Designing a small binder for an actinomycete recombinase family protein

A loop leucine, its greasy side chain exposed, is the most distinctive residue of this site. It lies near a pair of valines and several acidic residues on the target, a recombinase family protein from Actinomycetes, or possibly one domain of it. All structures here are computed rather than measured, and each change in binding reflects how a model scores the variant's interface.

Target sequence: MARTAILYARSNRRENVDRQVRELEEWCDRAGVVPVSTVAEVAIGVRASRRCKQVLMDAAAGLADLVLIRDVSRLSEDPAQLEQIIGEHRSRLAISREDRHH

Starting binder, a 91-residue miniprotein: SEEEEIKKAARYYLKMFLENLELTVKKVKEGEKKLKRLENLIFAVAEYFIEKMGRRESAKEFIRKALELAKKEGIELSEEAKKKLEEILNS

The two are predicted to dock like this:
């Protein structure tokens, strides 16, 4: 059976969120991953939103094999929170721009 | 109770899956997504409910809605997919 993913997209502008979703869907096609849910939000905060945390918890509960994001800053721009999230969820995180740093 | 929480979770997940199903069907109708992506989605969700939640009736409900929506939008599933989905519905 193919692996499954929840797609999570976040930006402060809708057009950027929509672009993230399309990029993640294309990644799924290339990787043979089935996106079973898409969570897209327009948010201006620095920290992980309630929806973001719920996506991570849903995947941890087995709703999908992966949470797919464009890059880790989509989860949080707060370094301490980001470290905690990655430490807890590393095995289920997939990053479409894994080698496109900085 | 645990049973009530499981029922609430299944209802929440079914809603999430149905929303994604509707979007996927529209994109297949518009030619933006291949039919196989819709079929893969249906089976992945059905397997989740059956294998991970032990809720075969939730899987059947999702399949029925998927078939209804595909028919409404004029999307013909492959014969292989139809056969497998009917086996699930009749089990």
């Amino acid at each position: 059976m193919a692996r499954t993913a929840i797609l999570y997209a976040r930006s402060n502008r809708r057009e950027n969120v929509d672009r993230q979703v399309r990029e993640l869907e294309e990644w799924c096609d290339r990787a043979g991953v089935v996106p079973v849910s898409t969570v897209a939000e327009v948010a201006i905060g620095v920290r992980a939103s309630r929806r973001c945390k719920q996506v991570l918890m849903d995947a941890a509960a087995g709703l999908a094999d992966l949470v797919l994001i464009r890059d880790v800053s989509r989860l949080s721009e707060d370094p301490a929170q980001l470290e905690q999230i990655i430490g807890e969820h590393r095995s289920r995180l997939a990053i479409s721009r894994e080698d496109r740093h900085h | 109770s645990e049973e009530e929480e499981i029922k609430k979770a299944a209802r929440y997940y079914l809603k999430m899956f149905l929303e994604n199903l509707e979007l996927t069907v529209k994109k297949v109708k518009e030619g933006e997504k291949k039919l196989k992506r819709l079929e893969n989605l249906i089976f992945a969700v059905a397997e989740y409910f059956i294998e991970k939640m032990g809720r075969r009736e939730s899987a059947k409900e999702f399949i029925r809605k998927a078939l209804e929506l595909a028919k409404k939008e004029g999307i013909e599933l492959s014969e292989e997919a139809k056969k497998k989905l009917e086996e699930i519905l009749n089990s």

The binder's first helix meets the target's Val36, Ser37, Asp58 and Leu63, and its second meets Met1, Val34, Val36, Gly62 and Leu63. Binder Lys27, Lys33 and Arg37 pair with the target's Glu25 and Asp29. Each trial mutates the working design, the best so far, and is compared with it.

Trial 1. Arg37Leu, in the binder's second helix, is predicted to be tolerated. Arginine's salt bridge to target Asp29 gives way to a glancing contact with Pro35, and binder Asn40 leaves target Val34. That bridge seems dispensable, but nothing is gained and the working design stays.

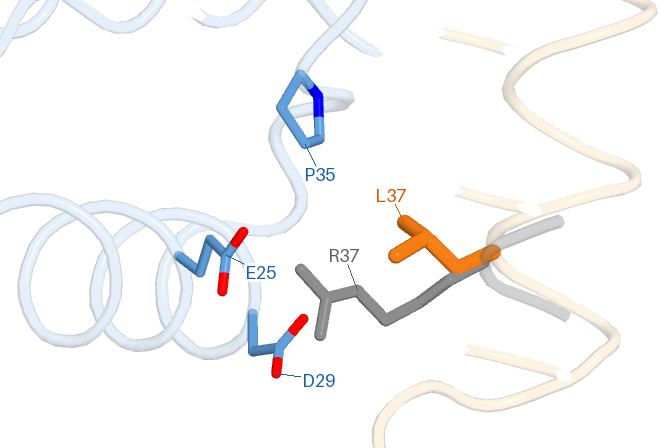
Arg37Leu near target Glu25, Asp29 and Pro35, with the old side chain gray, the new one orange and target residues blue. These views use one predicted model apiece and draw its polar contacts as dashes; the text goes by what most predictions agree on, which may be fewer bonds.

Trial 2. Phe17His/Leu41Lys/Tyr48Ala is predicted to be severely damaging. Phe17 in the first helix and Leu41 and Tyr48 in the second cover target Val36 and Leu63. The variant has no reliable placement, plausibly because polar or tiny replacements strip away that nonpolar cover.

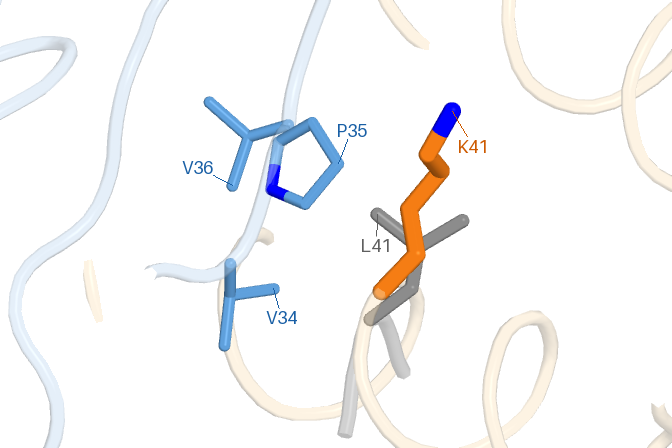
Leu41Lys beside target Val34, Pro35 and Val36.

Trial 3. With Phe17Trp, predicted affinity falls. Tryptophan keeps phenylalanine's contacts with target Val36 and Leu63 and adds a hydrogen bond to the Val36 backbone. These contacts do not explain the decline, though the larger ring may fit awkwardly.

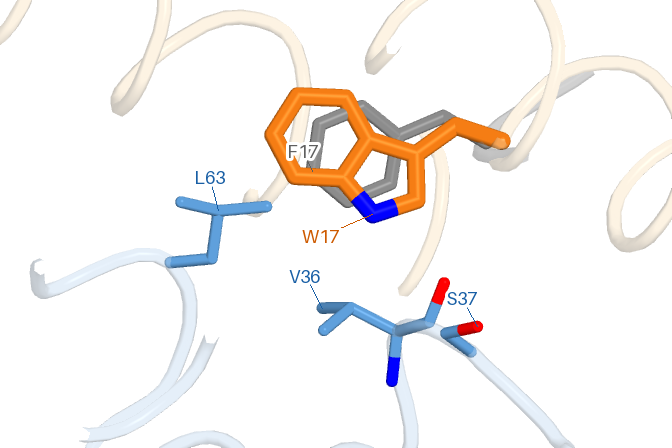
Phe17Trp among target Val36, Ser37 and Leu63.

Trial 4. Tyr12Gln/Phe17Leu/Glu47Ser is computed to be highly unfavorable. Binder Tyr12, in the first helix, hydrogen-bonds to target Asp58, Phe17 spans Val36 and Leu63, and Glu47, in the second helix, rests on Met1. The smaller replacements may fall short of these partners, and the model finds no convincing complex.

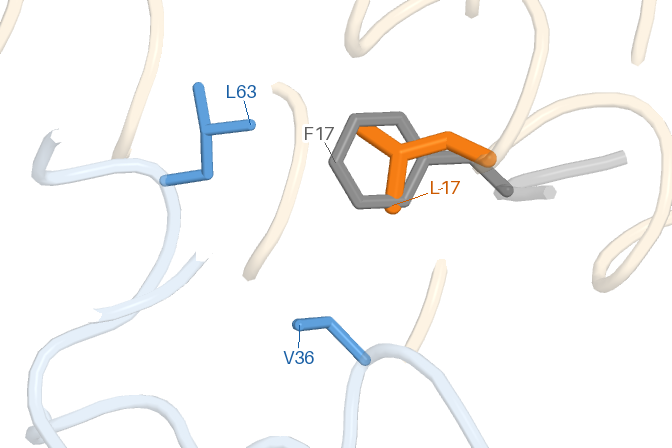
Phe17Leu with target Val36 and Leu63.

Trial 5. Tyr12Asp/Lys52Tyr is inferior by the score. Asp12 loses the hydrogen bond to target Asp58, whose like charge could repel it. In the second helix, Tyr52 merely lies against target Gly62, where lysine bonded to the backbone. Either loss could matter.

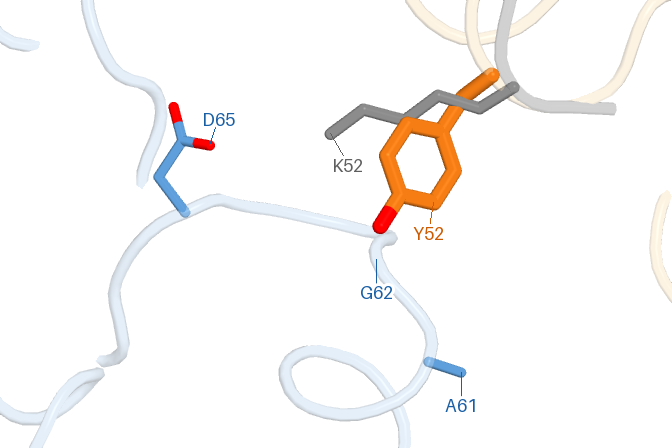
Lys52Tyr near target Ala61, Gly62 and Asp65.

Trial 6. Leu41Ile/Glu47Leu is predicted to be harmful. Leu47 still meets target Met1, but Ile41 gives up leucine's contact with Val36 and only grazes Val34 and Pro35, while binder Asn40 leaves Val34. Isoleucine branches closer to the backbone, so shape may be the problem, although neither mutation is tested alone.

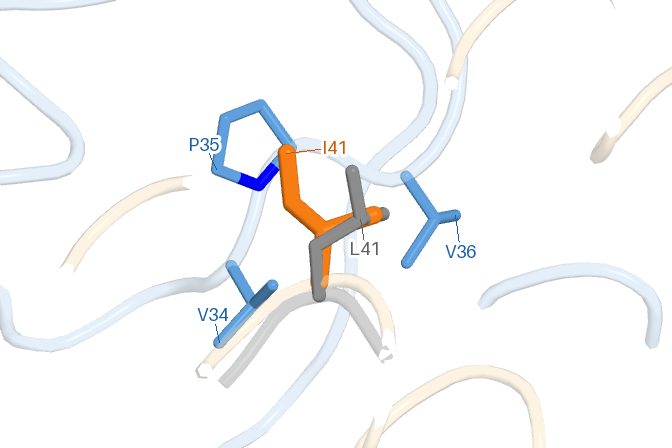
Leu41Ile against target Val34, Pro35 and Val36.

Trial 7. Predicted affinity falls with Tyr13Lys/Arg37Lys, and the binder's position becomes uncertain. Tyr13, in the first helix, lies on target Asp58 and Leu63, where lysine probably makes a poor substitute for a broad ring. Lys37 keeps the charge that paired with target Asp29, making it the less likely cause.

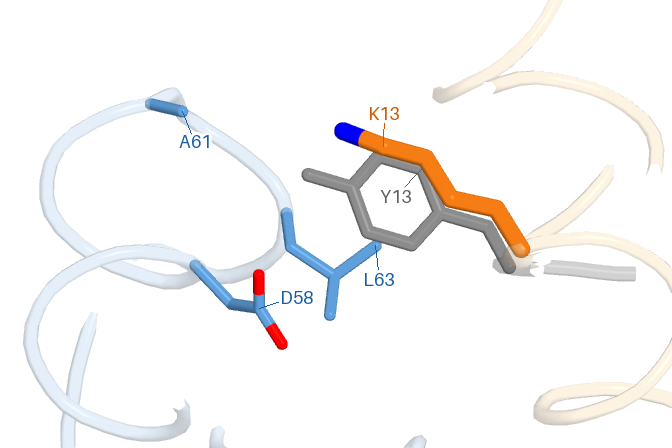
Tyr13Lys near target Asp58, Ala61 and Leu63.

Trial 8. Val45Leu/Glu47Val/Tyr48His is far inferior by the score. These second-helix positions originally touch target Val36, Met1 and Leu63, respectively. Reshaping all three may spoil the helix's fit, but without a trustworthy complex the cause stays unclear.

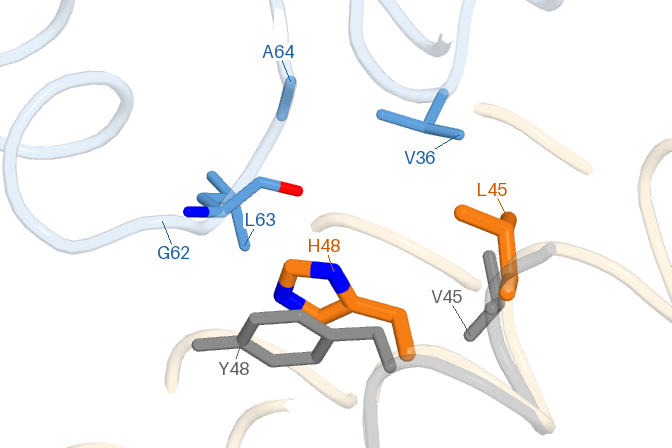
Tyr48His and Val45Leu, laid onto the earlier design's pose, with target Val36, Gly62, Leu63 and Ala64.

Trial 9. Tyr12Arg/Phe17Ile/Lys52Glu is predicted to be very harmful, and no dependable binding mode emerges. Arginine could in principle replace tyrosine as the partner of target Asp58. However, the ring over Val36 and Leu63 is gone, and glutamate cannot donate lysine's hydrogen bond to the Gly62 backbone.

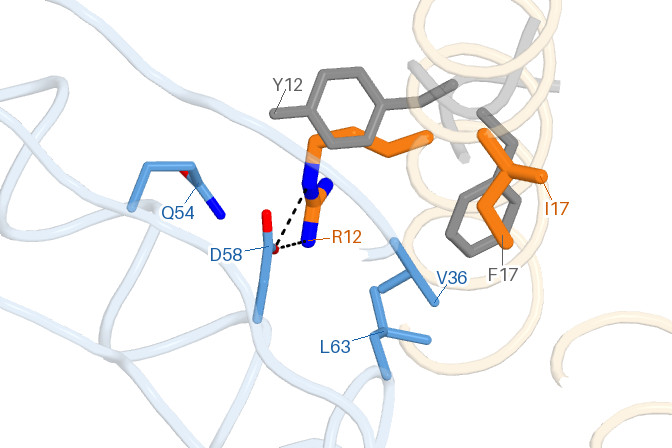
Tyr12Arg and Phe17Ile with target Val36, Gln54, Asp58 and Leu63.

Trial 10. For Tyr12Asp/Tyr13Leu/Arg37Lys, predicted affinity falls steeply. Both tyrosines facing target Asp58 disappear, including the one on Leu63, and the partner of Asp29 is shortened. The binder cannot be placed with confidence, perhaps because its first helix loses too much contact surface.

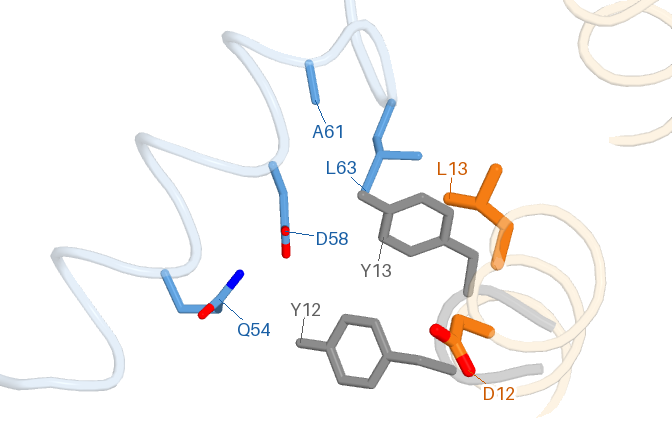
Tyr13Leu and Tyr12Asp near target Gln54, Asp58, Ala61 and Leu63.

Trial 11. Asn20His, in the first helix, is predicted to be advantageous. Asparagine touches target Val36 and Ser37 and bonds to the Val36 backbone. Histidine keeps both neighbors, also lies on Pro35, and hydrogen-bonds instead to the Pro35 backbone and to Thr38. Binder Tyr12 gains packing on target Asp58 too. A small polar ring seems to suit this strand edge, and the mutation enters the working design.

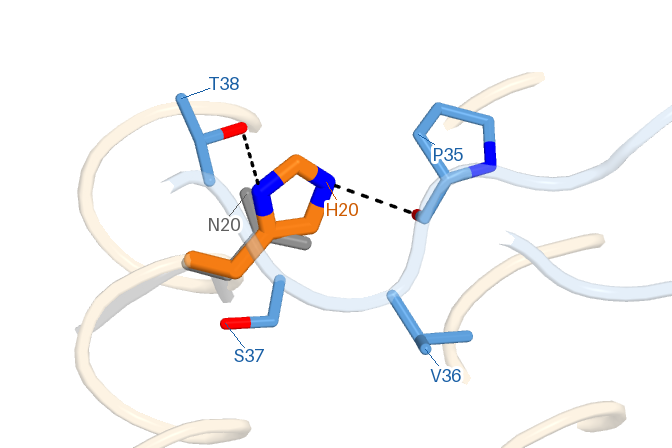
Asn20His along target Pro35, Val36, Ser37 and Thr38.

Trial 12. Tyr13Phe/Tyr48Asn is computed to be strongly favorable. In the working design both tyrosines lie on target Leu63. Phe13, lacking the hydroxyl, spreads across Ala61, Gly62 and Leu63, while Asn48 hydrogen-bonds to the backbone of Gly62 and Leu63. The pair appears to satisfy both the nonpolar surface and the exposed carbonyls of this loop. They share the credit, and both are carried forward.

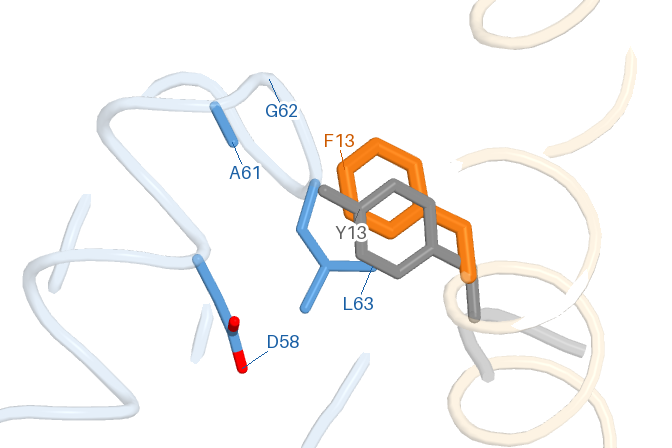
Tyr13Phe with target Asp58, Ala61, Gly62 and Leu63.

Trial 13. Glu2Arg/Ala9Leu/Asn40Glu is superior by the score. In the first helix, position 2 stays clear of the target and Leu9 newly brushes Ala61. In the second, Glu40 grazes Val34 as asparagine did. Binder Arg37 loses a salt bridge it had formed with target Glu25, and binder Glu51 leaves Met1. The contacts offer little explanation for the gain, but all three mutations join the working design.

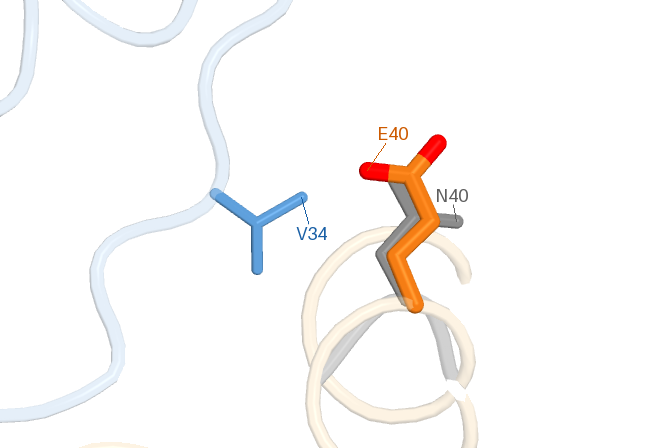
Asn40Glu beside target Val34.

Trial 14. Phe17Tyr/Ala44Gly/Lys52Ile is predicted to be damaging. Tyr17 keeps its packing and adds a hydrogen bond to the target's Leu63 backbone. Gly44, in the second helix, loses alanine's contact with Val34, and Ile52 loses the salt bridge that lysine now makes with Asp65. Those losses may outweigh the new bond, and glycine also tends to destabilize helices.

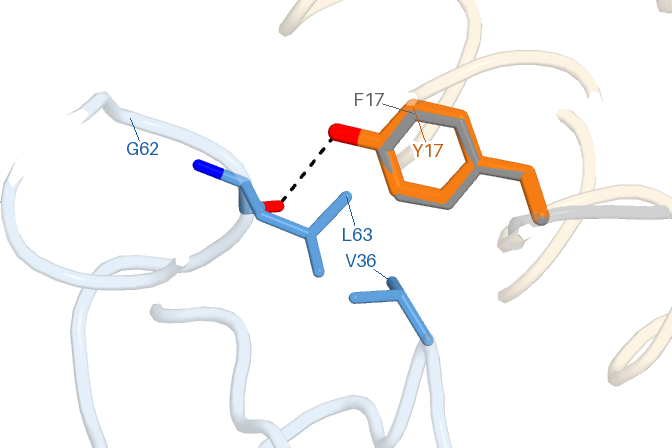
Phe17Tyr near target Val36, Gly62 and Leu63.

Trial 15. His20Leu is computed to be very unfavorable. Leucine still lies on target Val36 and Ser37 but loses the Pro35 contact and both hydrogen bonds, and binder Lys27 parts from target Glu25. This single mutation suggests that nonpolar bulk cannot replace polar contacts at the strand edge.

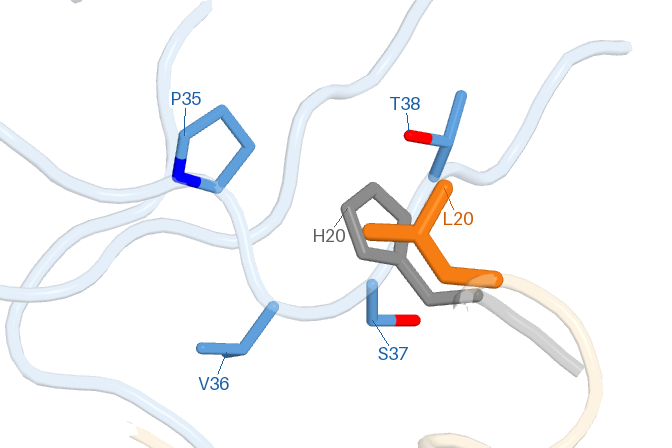
His20Leu along target Pro35, Val36, Ser37 and Thr38.

Trial 16. Predicted affinity falls sharply with Lys33Asn/Val45Glu/Lys52Ile. The mutations remove the charges that pair with target Glu25, from the binder's loop, and with Asp65. They also put a carboxylate where valine met target Val36, which is probably costly to bury. The model settles on no clear arrangement.

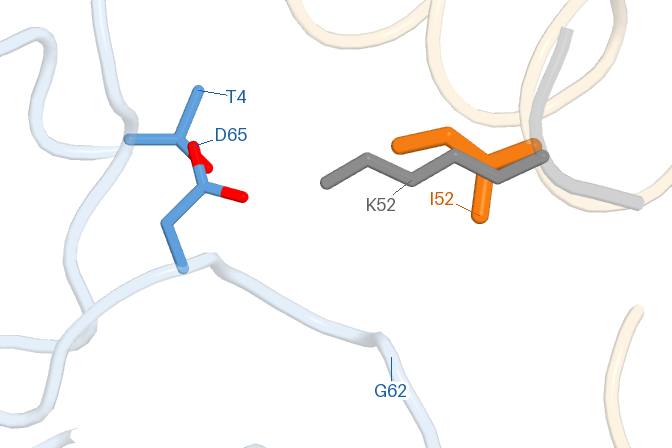
Lys52Ile, laid onto the earlier design's pose, near target Thr4, Gly62 and Asp65.

Trial 17. Phe17Val/Glu47Asn/Asn48Lys is predicted to be harmless. Val17 only skims target Val36, and Asn47 stays on Met1. Lys48 keeps the Gly62 backbone bond and trades the one to Leu63 for a salt bridge with Asp65. Binder Leu9 and Tyr12 reach target Leu63, Met16 shifts from it to Ser37, and Phe13 leaves Ala61 and Gly62. Gains and losses seem to cancel, and the working design stands.

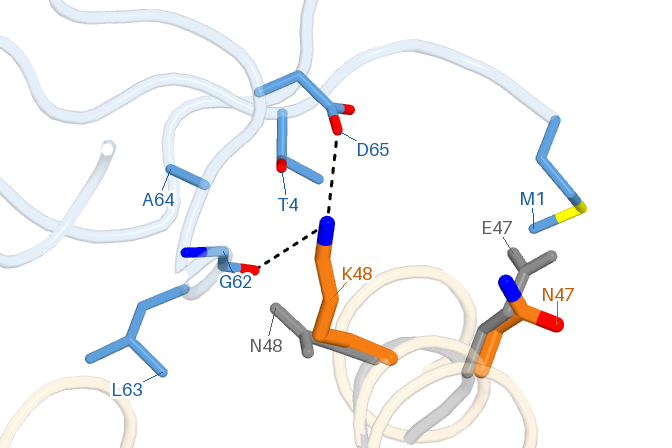
Asn48Lys and Glu47Asn with target Met1, Thr4, Gly62, Leu63, Ala64 and Asp65.

Trial 18. His20Phe/Lys33Val/Asn48Tyr is markedly inferior by the score and yields no credible complex. Phenylalanine cannot make histidine's bonds to target Pro35 and Thr38, valine cannot pair with Glu25, and tyrosine replaces the amide that held the Gly62 and Leu63 backbone. Trial 15 suggests that losing histidine could be enough.

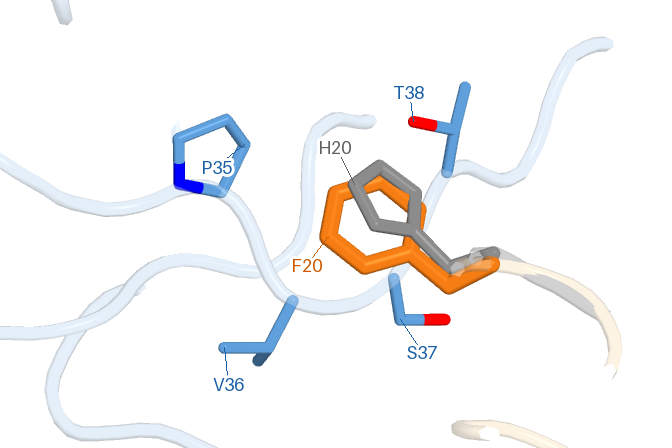
His20Phe, laid onto the earlier design's pose, with target Pro35, Val36, Ser37 and Thr38.

Trial 19. Phe13Trp/Lys33Arg/Glu47Ala leaves predicted affinity about level. Trp13 covers target Gly62 and Leu63 but not Ala61. Arg33 lies on Glu25 and moves the salt bridge to Asp29, which binder Arg37 also rests against, while Ala47 keeps only slight contact with Met1. Preserving the ring and the positive charge may suffice, and the working design is unchanged.

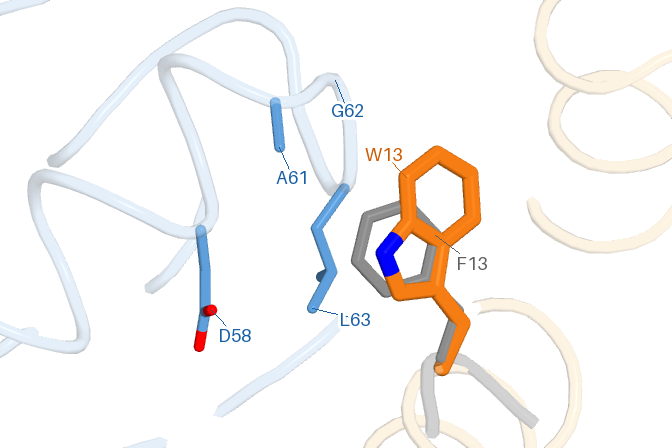
Phe13Trp with target Asp58, Ala61, Gly62 and Leu63.

The best design is the one from trial 13, carrying Glu2Arg/Ala9Leu/Tyr13Phe/Asn20His/Asn40Glu/Tyr48Asn. It has a confidently modelled interface and is far superior to the start by the score.

Final sequence: SREEEIKKLARYFLKMFLEHLELTVKKVKEGEKKLKRLEELIFAVAENFIEKMGRRESAKEFIRKALELAKKEGIELSEEAKKKLEEILNS

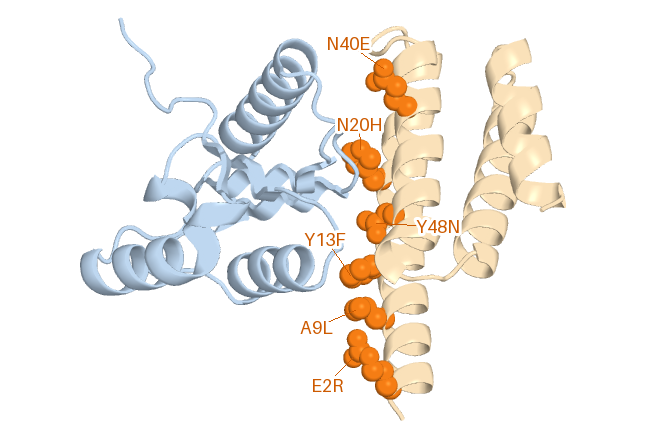
The whole final complex, with the target pale blue, the binder pale orange and side chains that differ from the start as orange spheres.

The predictions favor a nonpolar center over target Val36 and Leu63, supplied by binder Met16, Phe17, Leu41 and Val45, with Ala44 on Val34 and an aromatic residue at 13 on the loop from Ala61 to Leu63. Around it they favor hydrogen bonding: histidine at 20 for Pro35 and Thr38, a donor such as asparagine at 48 for the loop backbone, and tyrosine at 12 for Asp58. Positive residues at 27, 33 and 52 complement Glu25 and Asp65, while positions 37 and 47 appear more forgiving.

The clearest things to avoid, by the predictions, are leucine at 20 and tryptophan at 17. Combined mutations also argue, less directly, against charges at 13, 41 or 45, aspartate at 12 and giving up Lys52.